The target is a RecA/RadA recombinase from Enterobacterales.

Target sequence: MAKNFVQDGNTIAITATTDITSGSPVIVGDLVAVAITDIASGRTGDGFVSGVFQLPKLAADVIPAGKKVFIKDDVVQLVATDAVAAGYAWEAAAKDVTVIAVKLNG

Starting nanobody, numbered sequentially along its chain: EVQLVESGGGLVQPGGSLTLSCAASGFISRFPLVAWYRQAPGKKRELVAGIFRNGTLHYMDSVKGRFTISRDNAKNSVYLQMNSLRAEDTAVYYCAASRSGSPISEYWGQGTLVTVSS

Structure prediction before any mutation:
């Protein structure tokens, strides 16, 4: 075992500046996390930084499976401008579909 | 449990206007998506317009420029302003909301009928 091992890297601590609902995406620097529980403002909770999660998606975007996707204001989109890289589409999502499965952070 | 109650449907002539209202029993600002769907006889239910939690709006192509979705968080209400109504807009209109923390629509109203006829 490497003596510098810390953890598997599947979760990260989130300190909430506003109330956060379980299942919500949360930006931690350049990472996208998904809150595991509700986290009240001023409290610290945990978020997943790996795994596949259903997230809201801009309905106008047509996203093929495996496409790199971004998140802006809690909504998944194709355009990178002013957005954070969220990972990759785990499934295709057609126009007018408002949800997409995303593999977080690669 | 969240309850959604639609109102404002009715009979209107082509080119007319209606405003649909959806009153919610909970805080609509917490839902990842609140939306209006419609279903005409013999057709699949289709997304008409939606508001994401972040305020982003979506409209189906055939209603763009004619319909406007809005919300009033203080009144826990969502509205659909329908202008320039056409016969093909005739349907039962449903208000729906996704579950807290989930973008999948889990709560549905009973529906309100809109009939566009001469």
């Amino acid at each position: 075992m490497a003596k510098n091992f810390v953890q598997d890297g599947n979760t990260i601590a989130i300190t909430a500046t506003t109330d956060i609902t379980s299942g919500s995406p949360v930006i931690v620097g350049d990472l996208v996390a998904v809150a595991i529980t509700d986290i009240a403002s001023g409290r610290t909770g945990d978020g997943f930084v790996s795994g596949v999660f259903q997230l809201p998606k801009l309905a106008a975007d047509v996203i093929p499976a495996g496409k790199k996707v971004f998140i802006k204001d809690d909504v998944v989109q194709l355009v990178a401008t002013d957005a954070v890289a969220a990972g990759y589409a785990w499934e295709a999502a057609a126009k007018d579909v408002t949800v997409i499965a995303v593999k977080l952070n690669g | 449990e969240v309850q959604l109650v639609e109102s404002g449907g009715g009979l209107v002539q082509p080119g007319g206007s209606l405003t649909l209202s959806c009153a919610a029993s909970g805080f609509i600002s917490r839902f990842p998506l609140v939306a209006w769907y419609r279903q005409a006889p013999g057709k699949k239910r289709e997304l008409v317009a939606g508001i994401f939690r972040n305020g982003t709006l979506h409209y189906m192509d055939s209603v763009k420029g004619r319909f406007t979705i809005s919300r009033d968080n203080a009144k826990n209400s969502v509205y659909l302003q329908m202008n320039s109504l056409r016969a093909e807009d005739t349907a039962v209109y449903y208000c729906a909301a996704s579950r807290s923390g989930s973008p999948i629509s889990e709560y549905w109203g009973q529906g309100t009928l809109v009939t566009v006829s001469s």

All structures and binding effects described here are computed, not measured.

## Variant 1: N54R

The binder's Asn54, in CDR2, rests against target Asp73. Binding-wise, the N54R variant is predicted to be impaired. Arginine might seem a natural partner for aspartate, but the complex cannot be modelled reliably, so no contacts explain the result. The starting design remains the parent sequence, on which the next edit is made.

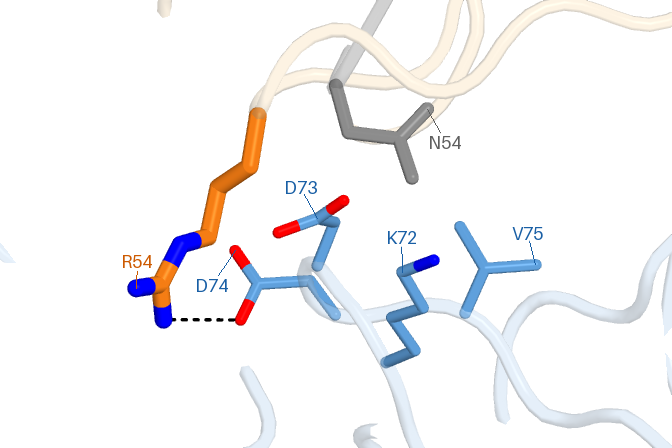
N54R near target Lys72, Asp73, Asp74 and Val75, with the old side chain gray, the new one orange and target residues blue. These views use one predicted model apiece and draw its polar contacts as dashes; the discussion ignores those that don't recur across predictions.

## Variant 2: S98L

Ser98, in CDR3, has no lasting contact with the target. In terms of binding, S98L is predicted to make the binder far superior to the parent sequence. Leu98 packs against target Pro56, and binder Ile104 reaches target Val99, although CDR2 loses contacts with target Lys57 and Asp73. Leucine probably covers a nonpolar patch that the small, polar serine leaves open. The edit is carried forward.

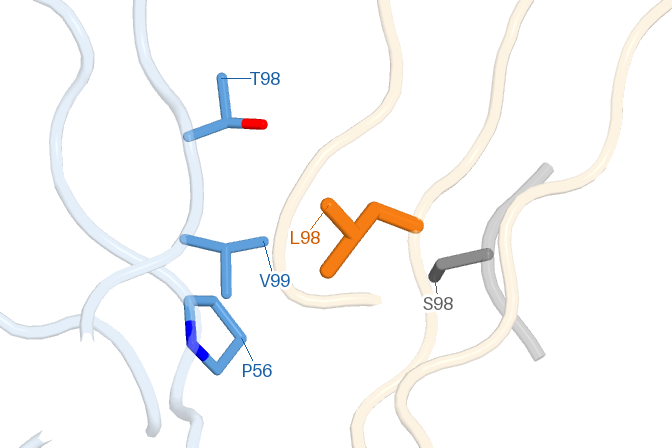
S98L beside target Pro56, Thr98 and Val99.

## Variant 3: R99S

Next along CDR3, Arg99 hydrogen-bonds to target Thr21. Relative to the parent sequence, R99S makes the predicted interaction much weaker. Ser99 finds no steady partner, and binder Asn54 loses target Val75. Serine may simply be too short to reach the target loop.

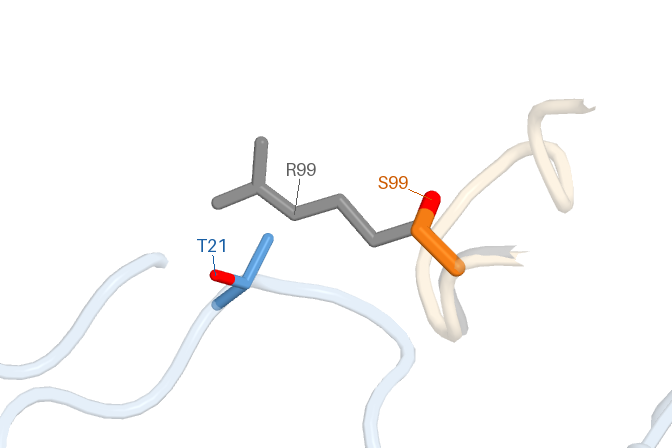
R99S with target Thr21.

## Variant 4: G101Q

Gly101, in CDR3, only grazes target Ser22 and Gly23. Judged against the parent sequence, the G101Q variant's modelled hold is much looser. Gln101 brushes target Thr21 through Ser24, and its neighbours gain backbone hydrogen bonds, but binder Arg53, Asn54 and Ser100 all lose packing. Adding a side chain here may shift how the binder sits.

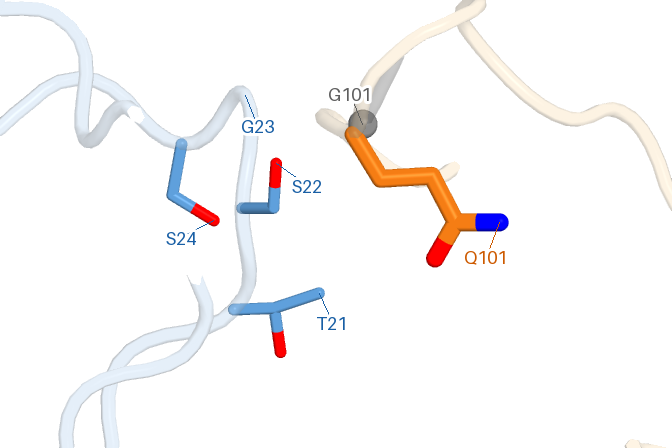
G101Q alongside target Thr21, Ser22, Gly23 and Ser24.

## Variant 5: S102Y

Ser102, in CDR3, also lies lightly against target Ser22 and Gly23. Predicted binding of the S102Y variant is essentially unchanged. Tyr102 reaches target Phe53, but this aromatic contact apparently brings no net benefit, and serine stays.

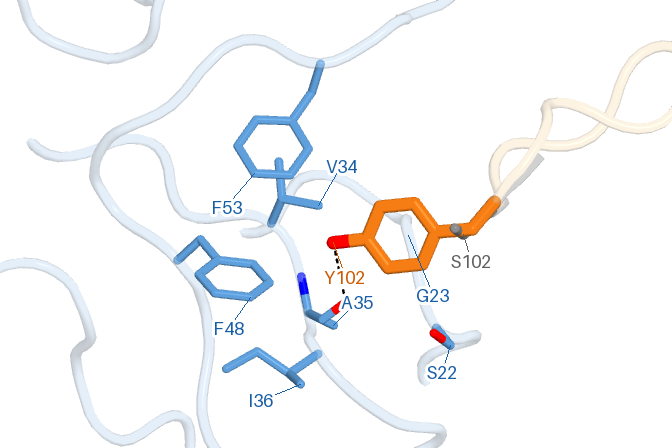
S102Y among target residues including Ser22, Gly23 and Phe53.

## Variant 6: S100N

Ser100, in CDR3, sits against target Ser24. For binding, S100N is expected to leave the binder on par with the parent sequence. Asn100 keeps that contact, touches target Pro56 and hydrogen-bonds to target Asp74. The new bond may only repay the cost of stripping water from the polar groups. The edit is not kept.

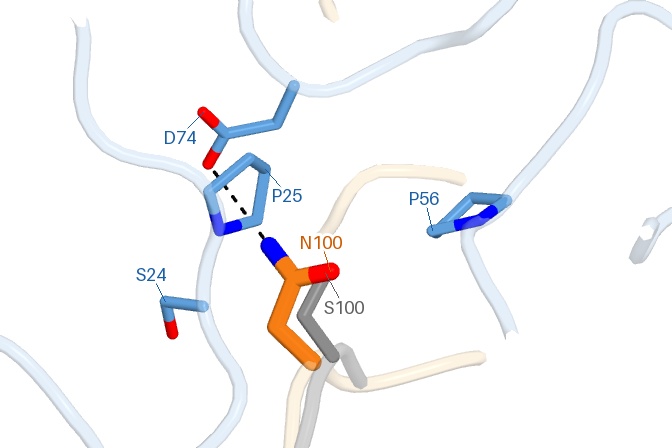
S100N with target Ser24, Pro25, Pro56 and Asp74.

## Variant 7: F52E

Phe52, in CDR2, lies against target Leu58, Ala59 and Val75. Compared with the parent sequence, F52E makes the computed interaction far weaker. No dependable binding geometry emerges, but a likely reason is that a charged carboxylate suits this nonpolar surface much less than an aromatic ring does.

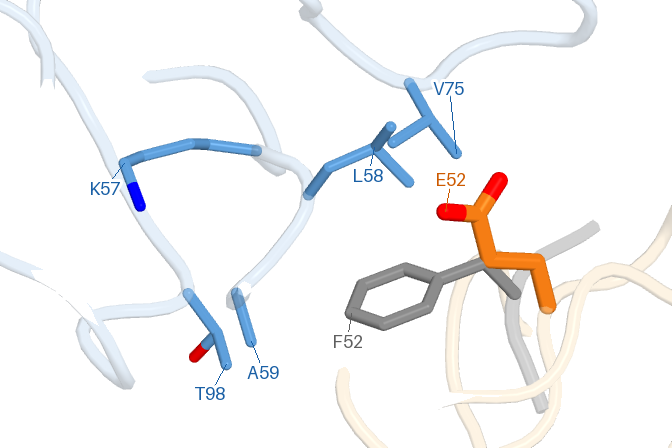
F52E laid onto the parent sequence's pose, with target Lys57, Leu58, Ala59 and Val75.

## Variant 8: R53P

Arg53, in CDR2, leans on target Asp73 and forms a salt bridge with target Asp74. The R53P variant's predicted hold is far looser than that of the parent sequence, and its placement on the target is uncertain. Proline removes the charge facing this acidic loop and restricts the backbone; either could be responsible.

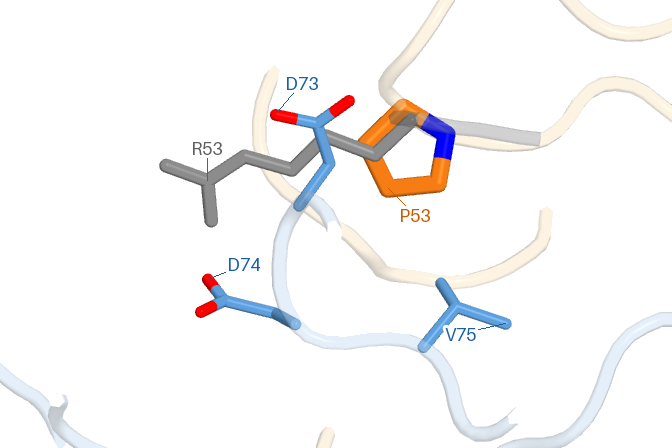
R53P near target Asp73, Asp74 and Val75.

## Variant 9: P32G+G101S

Pro32, in CDR1, packs against target Pro56, while Gly101, in CDR3, skims target Ser22 and Gly23. Binding-wise, the P32G+G101S variant is predicted to be severely impaired. Gly32 scarcely reaches target Pro56 and Val75, and Ser101 still only skims the surface. Despite some gains elsewhere, binder Ser100 loses its packing on target Ser24. Removing the proline ring could matter, as could replacing Gly101, but the two effects cannot be separated here.

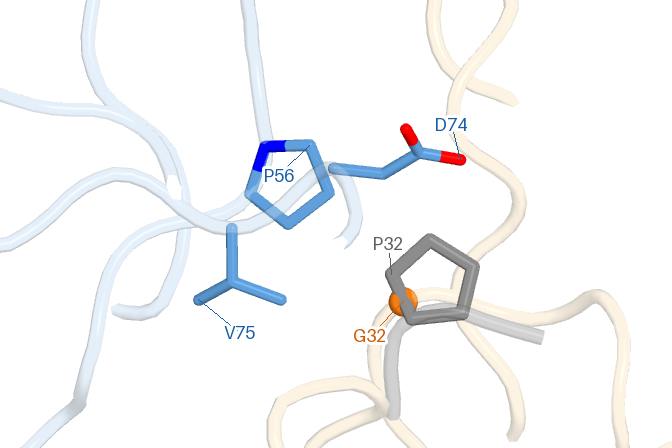
P32G with target Pro56, Asp74 and Val75.

## Variant 10: P32L

Here binder Pro32, which rests on target Pro56, changes alone. In terms of predicted binding, P32L makes the binder far inferior to the parent sequence. There is no trustworthy model of the new contacts. Since leucine is also nonpolar, the position probably depends on proline's compact shape or rigid backbone.

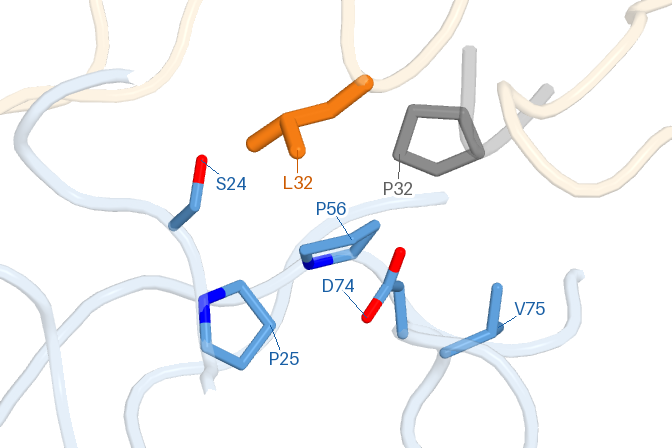
P32L near target Ser24, Pro25, Pro56, Asp74 and Val75.

## Variant 11: F52Y+N54R

In CDR2, Phe52 contacts target Leu58, Ala59 and Val75. Binder Asn54, in the current parent sequence, touches target Lys72 and Val75 and hydrogen-bonds to target Gln77. Relative to that sequence, F52Y+N54R makes the predicted interaction stronger.

Tyr52 packs against target Lys57, Leu58 and Val75 and hydrogen-bonds to the target backbone at Lys57 and Ala59. Arg54 keeps the Gln77 bond and adds one to the backbone of target Lys72, despite that lysine's like charge. Binder Arg53 gains a salt bridge and a hydrogen bond with target Asp73, while binder Thr56 loses its packing and Arg99 its hydrogen bond.

Tyrosine plausibly helps by keeping the ring while adding a hydroxyl, but it is never tested alone. N54R alone is unfavorable in the starting design, so its effect may depend on its surroundings. Both edits are carried forward.

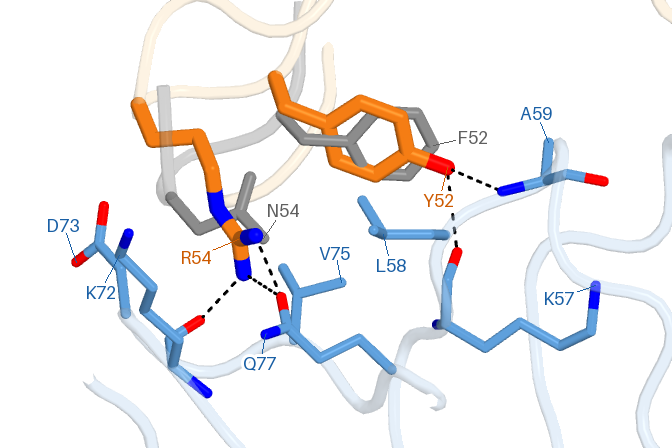
F52Y+N54R with target Lys57, Leu58, Ala59, Lys72, Asp73, Val75 and Gln77.

## Variant 12: R99Y

Binder Arg99 now only brushes target Thr21. Judged against the new parent sequence, the R99Y variant's modelled hold is neither firmer nor looser. Tyr99 packs against Thr21, while binder Ser102 loses its backbone hydrogen bond to target Ser22. Taken with R99S, this suggests that size matters more than charge here, though the two edits have different parent sequences. Arginine stays.

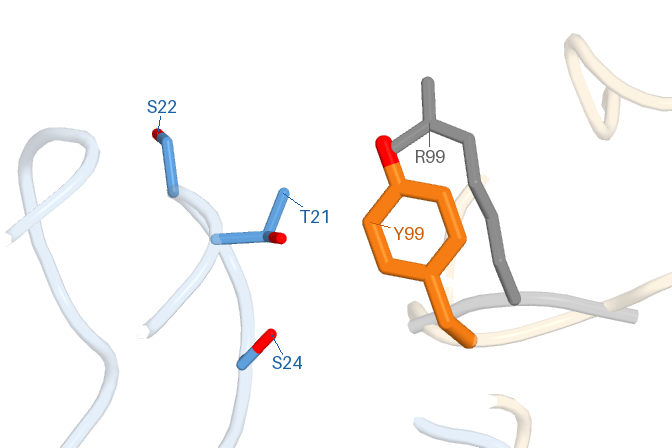
R99Y beside target Thr21, Ser22 and Ser24.

## Variant 13: P103G

Pro103, in CDR3, makes no persistent target contact. Computed binding of the P103G variant is about unchanged. Gly103 makes none either, but framework Tyr37 and Leu47 engage target Thr98, while binder Pro32 and Leu98 lose their packing on target Pro56. A more flexible loop may trade one set of contacts for another. The edit is set aside.

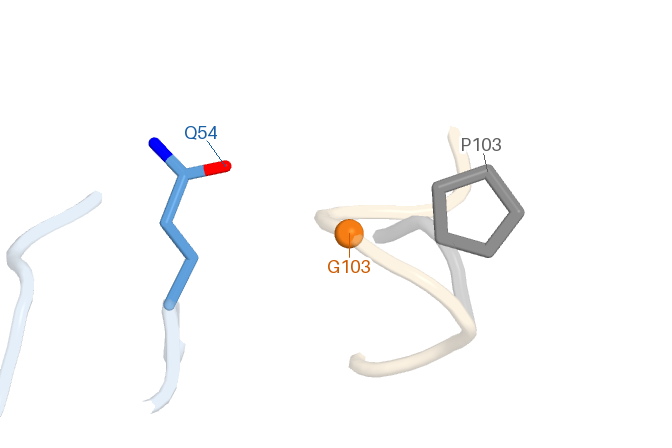
P103G with target Gln54.

## Variant 14: R99Y+P103G

This variant combines the two CDR3 edits, replacing Arg99, which grazes target Thr21, and Pro103, which has no steady partner. For binding, R99Y+P103G is expected to leave the binder level with the parent sequence. Tyr99 now lies against target Pro56, Thr98 and Val99 and hydrogen-bonds to that threonine, while Gly103 makes only glancing contacts. Binder Pro32 and Leu98 lose their packing on the same patch, so tyrosine seems merely to substitute for them. Neither edit is kept.

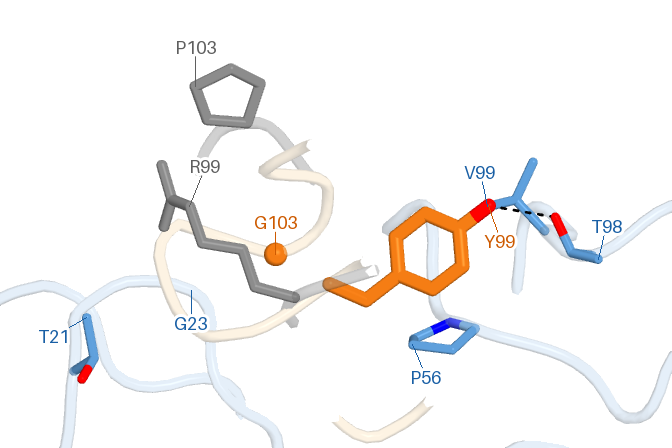
R99Y+P103G with target Thr21, Gly23, Pro56, Thr98 and Val99.

## Variant 15: Y52V+R53W

In CDR2, Tyr52 bonds to the target backbone at Lys57 and Ala59, and Arg53 pairs with target Asp73 and Asp74. Relative to the parent sequence, Y52V+R53W makes the predicted interaction much weaker. The variant cannot be placed on the target with confidence. Valine lacks the ring and hydroxyl, and tryptophan lacks the charge, so either loss or both could be to blame.

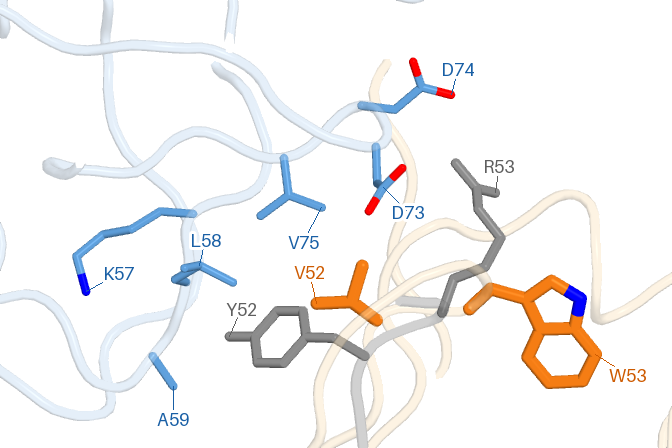
Y52V+R53W near target Lys57, Leu58, Ala59, Asp73, Asp74 and Val75.

## Variant 16: E106R

Glu106, in CDR3, hardly reaches target Thr98. Judged against the parent sequence, the E106R variant's predicted hold is firmer. Arg106 hydrogen-bonds to that threonine, probably because its longer side chain brings a donor within reach. The edit is kept.

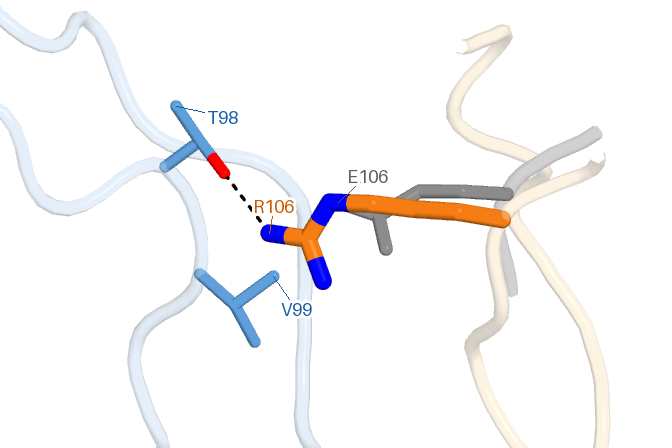
E106R beside target Thr98 and Val99.

## The resulting design

The best design overall carries F52Y+N54R+S98L+E106R. It is predicted to bind far better than the starting design, and its interface is modelled with confidence.

Final sequence: EVQLVESGGGLVQPGGSLTLSCAASGFISRFPLVAWYRQAPGKKRELVAGIYRRGTLHYMDSVKGRFTISRDNAKNSVYLQMNSLRAEDTAVYYCAALRSGSPISRYWGQGTLVTVSS

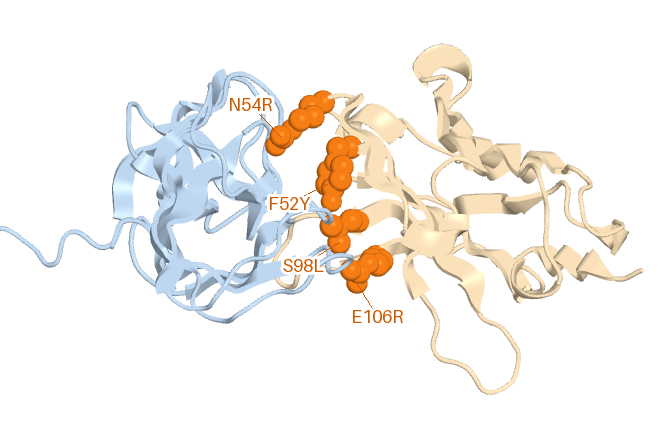
The whole final complex, with the target pale blue, the binder pale orange and side chains that differ from the start as orange spheres.

## What this target wants

The predictions favor nonpolar cover for target Pro56 and Val99, supplied by binder Pro32, Leu98 and Ile104. In CDR2, they favor an aromatic ring at position 52 against target Leu58 and Val75, best seen as Tyr52 together with Arg54, and an arginine at 53 facing target Asp73 and Asp74. In CDR3, they favor a large side chain at 99, glycine at 101 and an arginine at 106 that reaches target Thr98.

They argue against replacing binder Pro32 or Arg53, putting an acidic group at 52, shrinking 99 to serine or enlarging 101. The edits tried at 100, 102 and 103 bring new contacts without a predicted gain, so an extra contact alone is not a reason to keep an edit.